# Shaping a minibinder against XisI

The target was the XisI protein from Saprospirales.

Target sequence: MDTLKKYQDAVVDLMEHYAATPFSNSPTVEKQVIADRERNRFQVIGFGWENEDKLVHSTFLHFEIKNGKVWVQQNWTEIPVATELMNRGVAKTDIVLGFVPEYARQDTEYAVA

Starting minibinder, 90 residues: MTIEERLARAQRIADKGVLSADDLEFVLDVIEYFSRNAALVSDEQKAELADIVAEIYKSATPEQKRAILAKAAEYFSQENFERFFAKARQ

Structure prediction before any mutation:
């Protein structure tokens, strides 16, 4: 299995694991895994009516793979996603915390880019 | 030490405006402890820690800032990391 396939599988597996558990406070809001392996764009969105008056449509996880590295573009969950990616075989040096401003990334101990 | 006692000590460290080596070790440990014990910590307490750590960060040396940032990036949720980082830069 090449590194790209391995990293795509790690991201998708993490997203599917997260999506398997309904939202505790809003079980009528569906967690939807959106995986584009050709463009290397991966999201879990929450979508659905929380009640008769409120439609939820929000991104909870957003990953991209660029130049052999997994970019964590958004994590609005309680999952320690960098740790979970490493547990799934992504090297620490191949993880970028994309939600951290570029000038601060060198201090995160993850990759800058 | 309880969650409340940890927060109180972290707040006292922030109030001092000077970060000793022992204080840094305690702050880094609390960041990790709240993550490892998230089920015991309310969302409000997690946000409170983010605010306290941001104040501590402001008075930290460059080396201490790097250590705090690394720990926060690893163990805070993105929401609380962004809360911390926005306030740290005020």
């Amino acid at each position: 299995m090449d590194t790209l396939k391995k990293y795509q599988d790690a991201v998708v597996d993490l997203m599917e694991h997260y999506a398997a558990t309904p939202f505790s406070n809003s079980p009528t809001v569906e967690k939807q895994v959106i995986a584009d392996r050709e463009r290397n764009r991966f999201q879990v969105i929450g979508f659905g009516w929380e009640n008769e008056d409120k439609l939820v449509h929000s991104t909870f996880l957003h990953f991209e793979i660029k130049n052999g590295k997994v970019w964590v573009q958004q994590n609005w969950t309680e999952i320690p996603v960098a740790t979970e990616l490493m547990n799934r075989g992504v090297a620490k040096t191949d993880i970028v915390l994309g939600f951290v401003p570029e000038y601060a990334r060198q201090d995160t101990e993850y990759a800058v880019a | 030490m309880t969650i409340e006692e940890r927060l109180a000590r972290a707040q006292r460290i922030a109030d001092k405006g000077v970060l000793s080596a022992d204080d840094l070790e305690f702050v880094l440990d609390v960041i990790e402890y709240f993550s490892r014990n998230a089920a015991l910590v309310s969302d409000e307490q997690k946000a409170e820690l983010a605010d306290i750590v941001a104040e501590i960060y402001k008075s930290a040396t460059p080396e201490q800032k790097r250590a705090i940032l690394a720990k926060a990036a690893e163990y805070f949720s993105q929401e609380n990391f962004e809360r911390f980082f926005a306030k740290a830069r005020q």

Every structure and effect described here was predicted, and none rests on a binding measurement.

## 1. Glu74→Tyr

We began on helix 4 of the binder, where Glu74 only grazed the target's Tyr110, with the mutation Glu74→Tyr. The candidate ranked worse than the parent sequence, meaning the best design so far, and was set aside. No reliable complex emerged, so it was only a guess that the aromatic ring was too bulky for this spot.

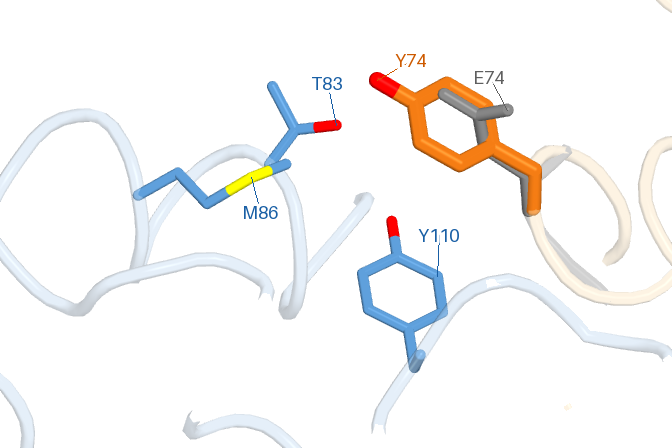
Glu74→Tyr laid onto the parent's pose, with the old side chain in gray, the new one in orange, and target residues Thr83, Met86 and Tyr110 in blue. In every panel, a dashed line is a polar contact in that particular model; some don't hold up in repeat predictions, and the text doesn't count them.

## 2. Leu69→Arg and Gln78→Leu

Next came two mutations together, Leu69→Arg and Gln78→Leu. The binder's Leu69 had rested against the target's Asp107. Its Gln78, on helix 5, had met the target's Gln74, Asn75 and Phe99 and hydrogen bonded to the Asn75 backbone.

Computed binding went down, and the binder's placement became uncertain. You might have expected arginine to suit a nearby aspartate, but leucine at 78 had no side-chain group for hydrogen bonding. The blame could not be divided between them.

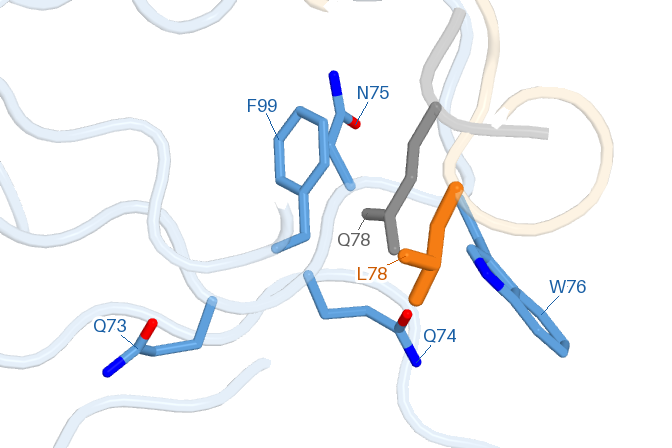
Gln78→Leu among the target's Gln73, Gln74, Asn75, Trp76 and Phe99.

## 3. Gln78→Met

Gln78→Met changed only that glutamine, the binder's link to the backbone of target Asn75. This candidate was inferior by the score and gave no trustworthy pose. Methionine offered similar length and flexibility without the amide, which suggested that filling the space was not enough and that the polar tip mattered.

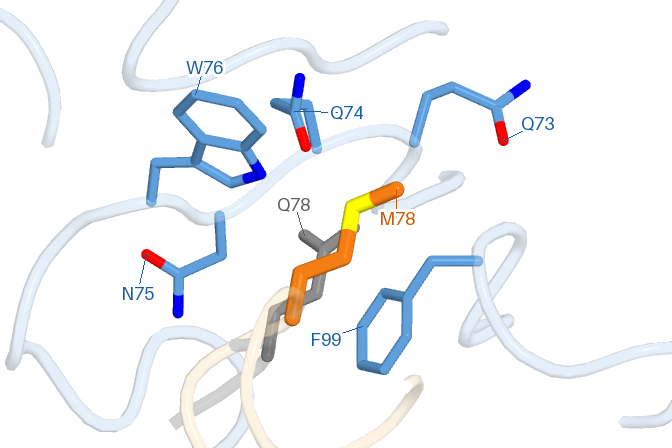
Gln78→Met with target residues Gln73, Gln74, Asn75, Trp76 and Phe99.

## 4. Leu40→Asp and Phe85→Ile

Here Leu40→Asp was paired with Phe85→Ile. Leu40, on binder helix 2, had no lasting contact with the target, while Phe85, on helix 5, lay against the target's Pro101, Tyr103 and Ala104.

The pair ranked worse, with no dependable structure to inspect. Isoleucine may have covered that patch less well than a flat ring, or the new charge may have unsettled helix 2.

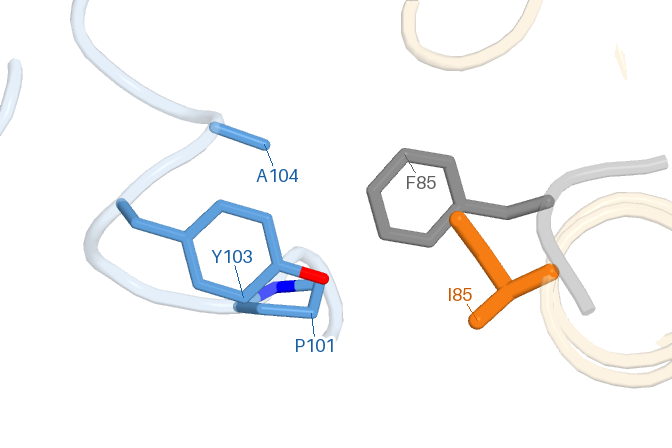
Phe85→Ile beside the target's Pro101, Tyr103 and Ala104.

## 5. Phe81→Leu

One helical turn from Phe85, the binder's Phe81 sat on the target's Phe99 and Val100. With Phe81→Leu, computed binding fell, and the partners could not be positioned with confidence. Since leucine was still hydrophobic, the likely loss was the size and flat face of the ring.

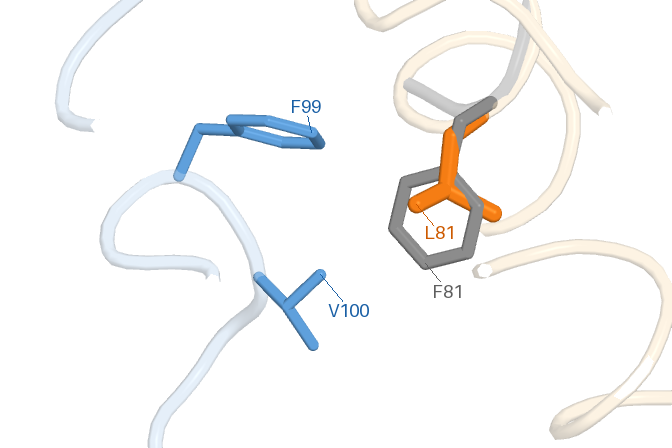
Phe81→Leu next to target residues Phe99 and Val100.

## 6. Gln78→Pro

Gln78→Pro took us back to the binder residue nestled against the target's Gln74, Asn75 and Phe99. The result ranked worse than the parent sequence and had no well-defined binding mode. Proline could have distorted helix 5, but it also lacked the amide, as leucine and methionine had, and that was the simplest common explanation.

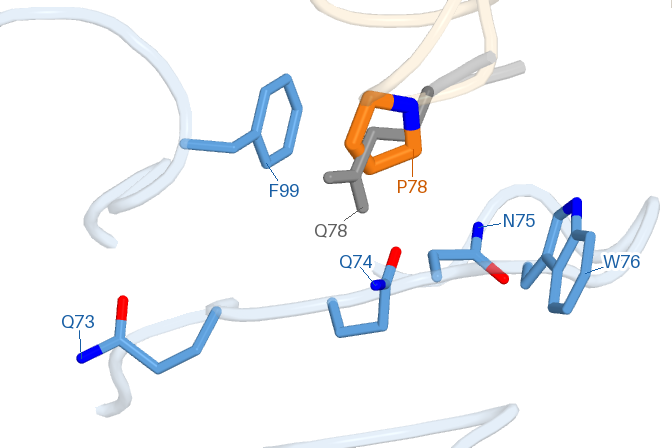
Gln78→Pro amid the target's Gln73, Gln74, Asn75, Trp76 and Phe99.

## 7. Glu79→Ser and Phe81→Ala

This candidate shortened two side chains on binder helix 5, through Glu79→Ser and Phe81→Ala. Glu79 had leaned on the target's Trp76, and Phe81 on its Phe99 and Val100.

By the score it was inferior, and its pose was unresolved. Both mutations removed packing surface. Having seen leucine at 81, we could suspect the alanine, although the serine may have contributed.

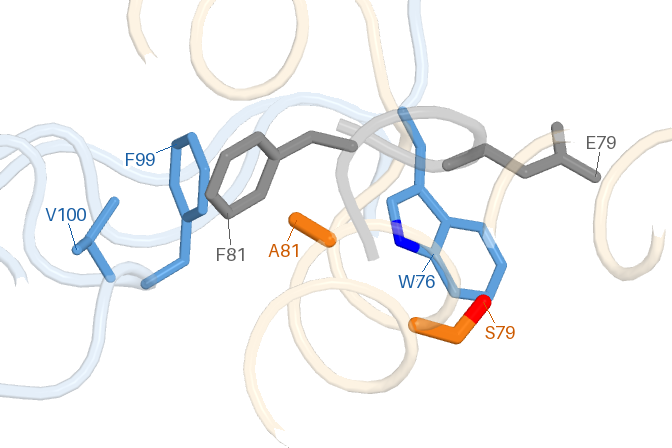
Phe81→Ala and Glu79→Ser with the target's Trp76, Phe99 and Val100.

## 8. Phe85→Trp

What about a larger ring against the target's Pro101, Tyr103 and Ala104? Phe85→Trp ranked about the same, so the parent sequence stayed.

The tryptophan touched Tyr103 and Ala104 and hydrogen bonded to Tyr103, but no longer covered Pro101. Elsewhere, binder Ala38 and Tyr75 gained packing with target Glu78 and Pro80, respectively. Against that, binder Gln78 lost its packing with target Asn75, and binder Arg89 its hydrogen bond to Tyr103. The gains and losses may simply have cancelled.

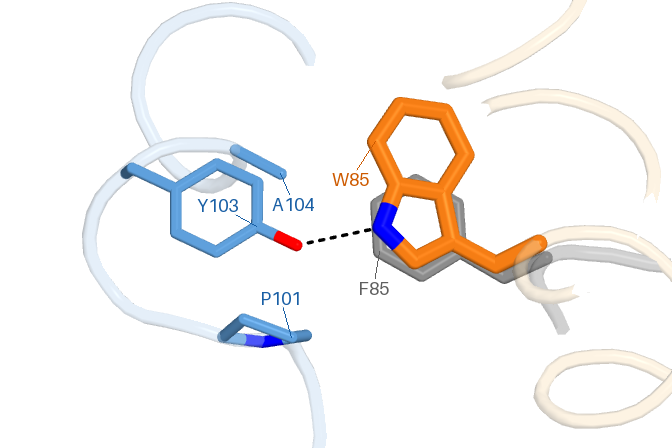
Phe85→Trp facing target residues Pro101, Tyr103 and Ala104.

## 9. Leu69→His

Leu69→His put a polar ring on binder helix 4, where leucine had touched the target's Asp107. Computed binding dropped, and no convincing arrangement of the complex was found. Despite the acidic neighbor, this position may have depended more on leucine's nonpolar shape than on any polar pairing.

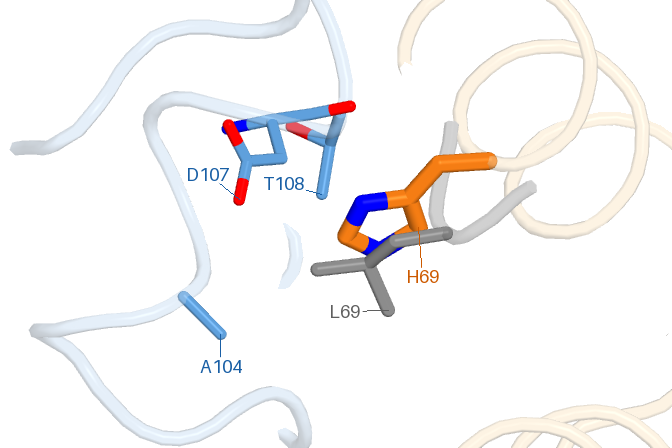
Leu69→His near the target's Ala104, Asp107 and Thr108.

## 10. Glu74→Asn

With Glu74→Asn, we returned to the binder glutamate that only brushed the target's Tyr110. This candidate was superior by the score and became the parent sequence.

Asn74 hydrogen bonded to the target's Thr83 and settled against Tyr110. Binder Ala38 also picked up target Glu78, and binder Tyr75 met target Pro80. A short, neutral amide apparently fitted this polar site better than either the longer glutamate or the bulky tyrosine.

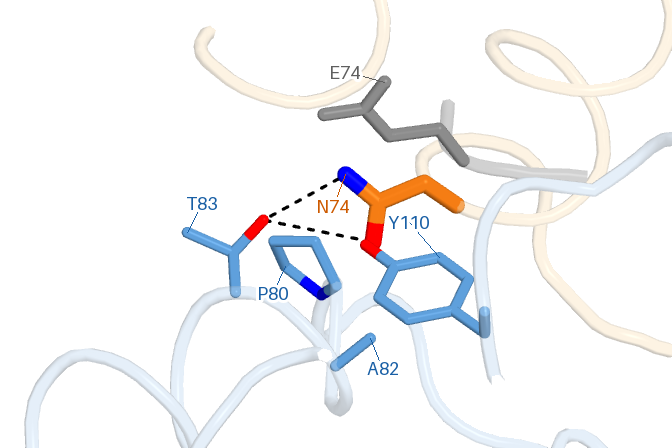
Glu74→Asn with target residues Pro80, Ala82, Thr83 and Tyr110.

## 11. Glu79→Ile

On that new background, Glu79→Ile altered the binder's contact with the target's Trp76. It ranked worse, and the modelled pose was unreliable. A hydrophobic residue beside tryptophan might sound attractive, but the branched isoleucine perhaps lacked the reach, flexibility or polar end that let glutamate lie along the ring.

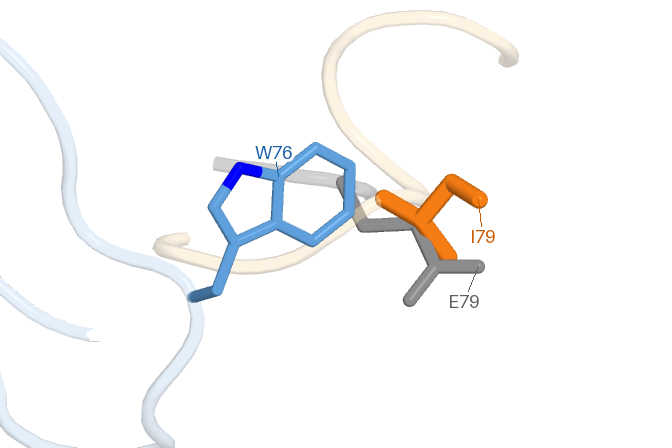
Glu79→Ile superimposed on the parent's pose, beside the target's Trp76.

## 12. Ala70→Ser

Ala70→Ser added a hydroxyl to a small residue on binder helix 4 that touched the target's Thr108 and Glu109. Computed binding went up, and Ser70 was carried forward with Asn74.

The serine stayed against Glu109 and hydrogen bonded to its backbone. Nearby, binder Asn74 gained packing with target Pro80 and Ala82, and binder Tyr75 formed a hydrogen bond to target Thr83. The hydroxyl probably satisfied an exposed backbone group in the loop and helped seat the helix.

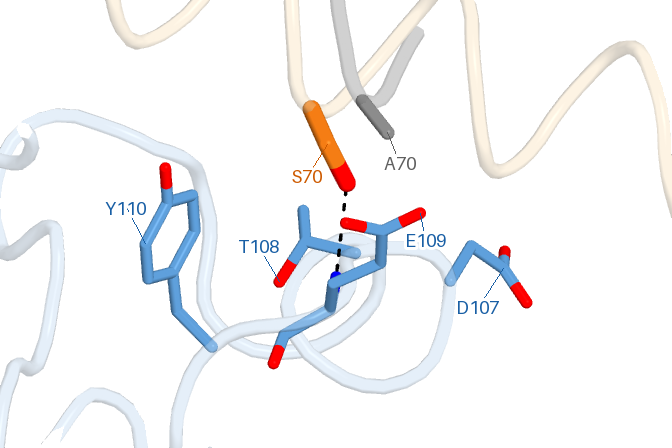
Ala70→Ser alongside the target's Asp107, Thr108, Glu109 and Tyr110.

## 13. Phe85→Trp

Phe85→Trp then came up again, now in a binder carrying Asn74 and Ser70. The phenylalanine still lay on the target's Pro101, Tyr103 and Ala104. The candidate ranked far better and took over as the parent sequence.

Trp85 again hydrogen bonded to Tyr103 while binder Arg89 lost its own bond there, but this time the ring kept Pro101 along with Tyr103 and Ala104. Plausibly, the helix 4 mutations had positioned the binder so that the larger ring could cover the whole patch. Notice how much the value of one mutation depended on its background.

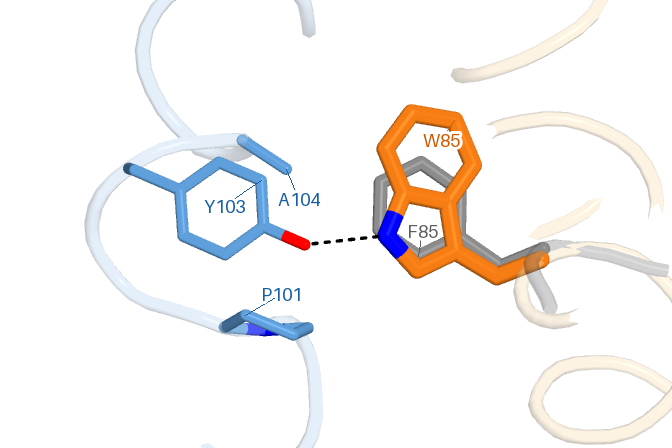
Phe85→Trp with the target's Pro101, Tyr103 and Ala104.

## 14. Phe26→Glu

We moved to binder helix 2 for Phe26→Glu, at a position with no consistent target contact. The candidate was inferior by the score. Glutamate made no such contact either, so the interface did not explain the decline; an effect on the binder's own fold was one possibility.

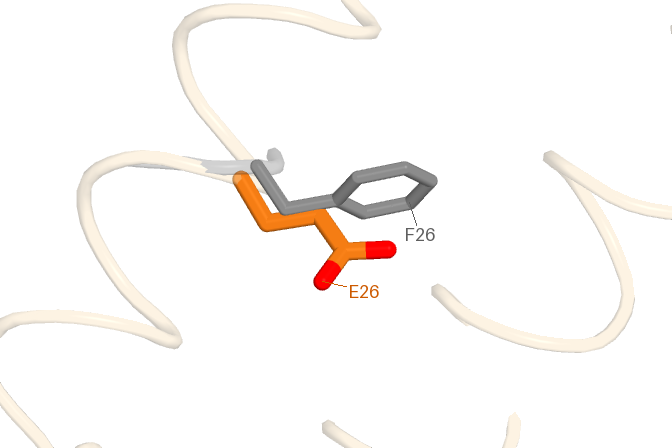
Phe26→Glu, with no target residue near enough to draw.

## 15. Tyr33→Trp

Farther along that helix, Tyr33→Trp enlarged an aromatic residue that had no stable hold on the target. Computed binding was essentially unchanged, and the mutation was not kept. Tryptophan also found no regular partner, so its extra surface presumably went unused.

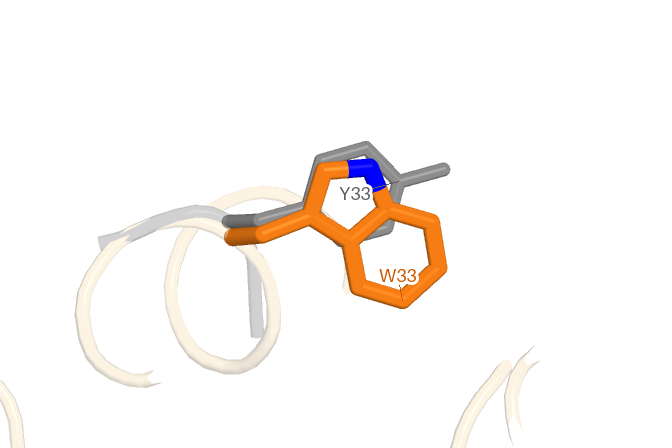
Tyr33→Trp, with no target residue within drawing distance.

## 16. Ser35→Thr

Ser35, also on binder helix 2, hydrogen bonded to the backbone of the target's Glu78. Ser35→Thr ranked about level with the parent sequence, which was retained. Threonine only skimmed the target's Glu78 and Pro80, and the hydrogen bond was gone, suggesting that this bond had contributed little.

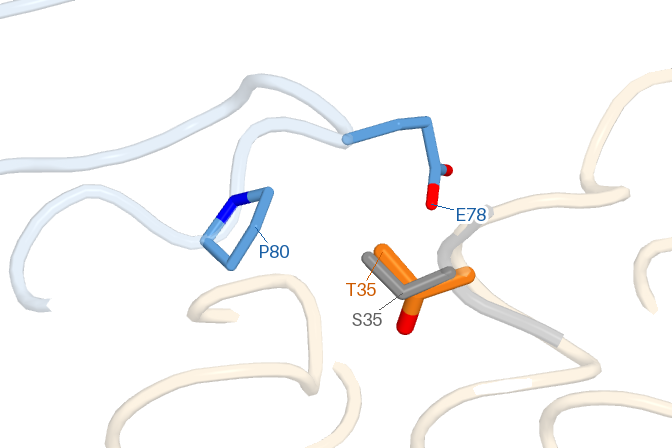
Ser35→Thr near target residues Glu78 and Pro80.

## 17. Phe26→Glu and Lys71→Asn

This candidate combined Phe26→Glu with Lys71→Asn on binder helix 4. Neither original residue engaged the target steadily. The combination was superior by the score, and both mutations entered the parent sequence.

Neither new residue made a lasting contact, and binder Tyr75 even lost its hydrogen bond to target Thr83. Because Phe26→Glu alone had ranked worse on the same parent, Asn71 evidently made the difference, at least in the presence of Glu26. The contacts did not tell us why.

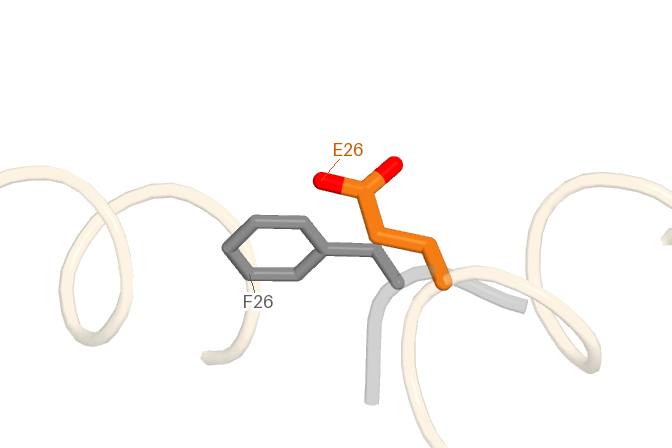
The Phe26→Glu mutation, with no target residue close enough to appear.

## 18. Trp85→Lys

Trp85→Lys placed a flexible, charged chain where the binder's indole ring had covered the target's Pro101, Tyr103 and Ala104 and hydrogen bonded to Tyr103. Computed binding went down sharply, leaving no credible pose. Lysine could donate hydrogen bonds too, so the likely problems were the missing aromatic face and a charge on a largely nonpolar patch.

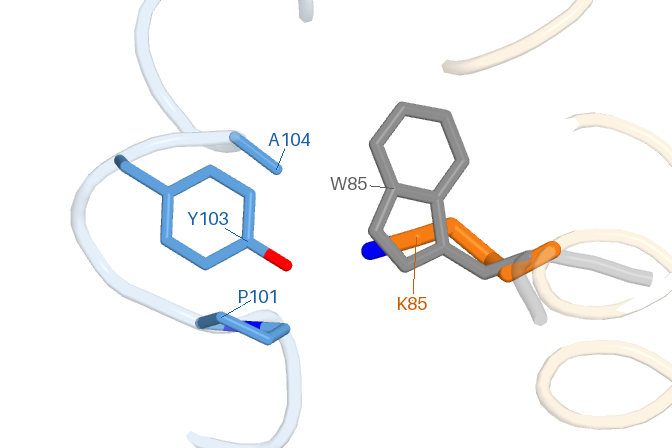
Trp85→Lys opposite the target's Pro101, Tyr103 and Ala104.

## 19. Leu69→Met

In the parent sequence, Leu69 now touched both Asp107 and Thr108 of the target. Leu69→Met ranked worse and was not adopted.

Methionine kept those contacts, but its neighbors shifted. Binder Arg66 traded packing with target Thr108 for Asp107. Binder Ser70 came against Thr108 and moved its hydrogen bond from the Glu109 backbone to that of Thr108, while binder Asn74 lost target Pro80. As histidine had hinted, leucine's particular shape may have helped hold helix 4 in position.

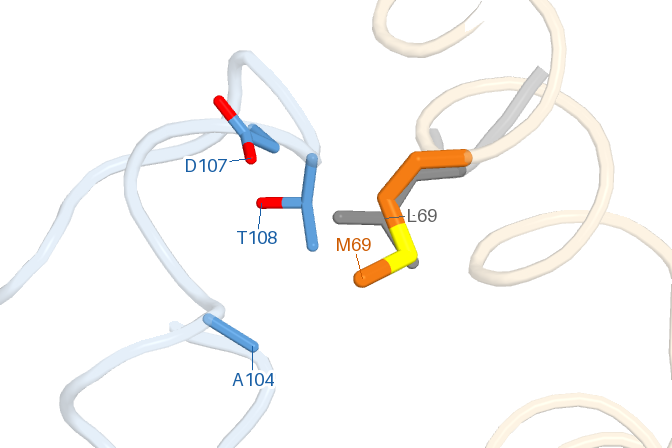
Leu69→Met beside target residues Ala104, Asp107 and Thr108.

## What the predictions favored

The best design was candidate 17, carrying Phe26→Glu, Ala70→Ser, Lys71→Asn, Glu74→Asn and Phe85→Trp. It ranked far better than the start, and its interface was predicted with confidence.

Final sequence: MTIEERLARAQRIADKGVLSADDLEEVLDVIEYFSRNAALVSDEQKAELADIVAEIYKSATPEQKRAILSNAANYFSQENFERFWAKARQ

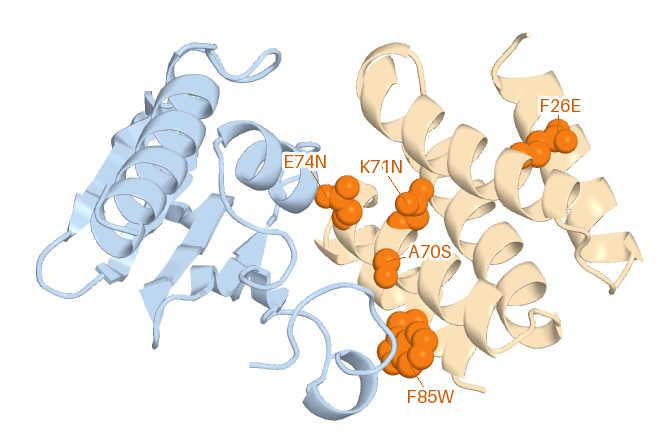
The whole final complex, with the target in pale blue, the binder in pale orange, and side chains that differ from the start as orange spheres.

So what did this target want? Binder helices 4 and 5 carried most of the modelled interface. On helix 5, the predictions favored broad aromatic rings: tryptophan at 85 over the target's Pro101, Tyr103 and Ala104, once Ser70 and Asn74 were present, and phenylalanine at 81 against its Phe99 and Val100. They also favored keeping glutamine at 78 for the target's Asn75 backbone and glutamate at 79 beside its Trp76.

On helix 4, they favored leucine at 69 and compact hydrogen-bonding residues nearby: serine at 70 for the target's Glu109 backbone, and asparagine at 74 for its Ala82 and Thr83. Binder Arg66 bonded to the target's Thr108 backbone and binder Lys46 formed a salt bridge with its Glu78, though neither position was varied. Glu26 and Asn71 were favored as a pair, for reasons the interface did not reveal.

The predictions argued against giving up the rings at 81 and 85, removing the amide at 78, or putting tyrosine at 74, isoleucine at 79, or histidine or methionine at 69. Overall, they favored aromatic faces on the target's nonpolar patches and neutral polar groups of suitable length along its exposed backbone.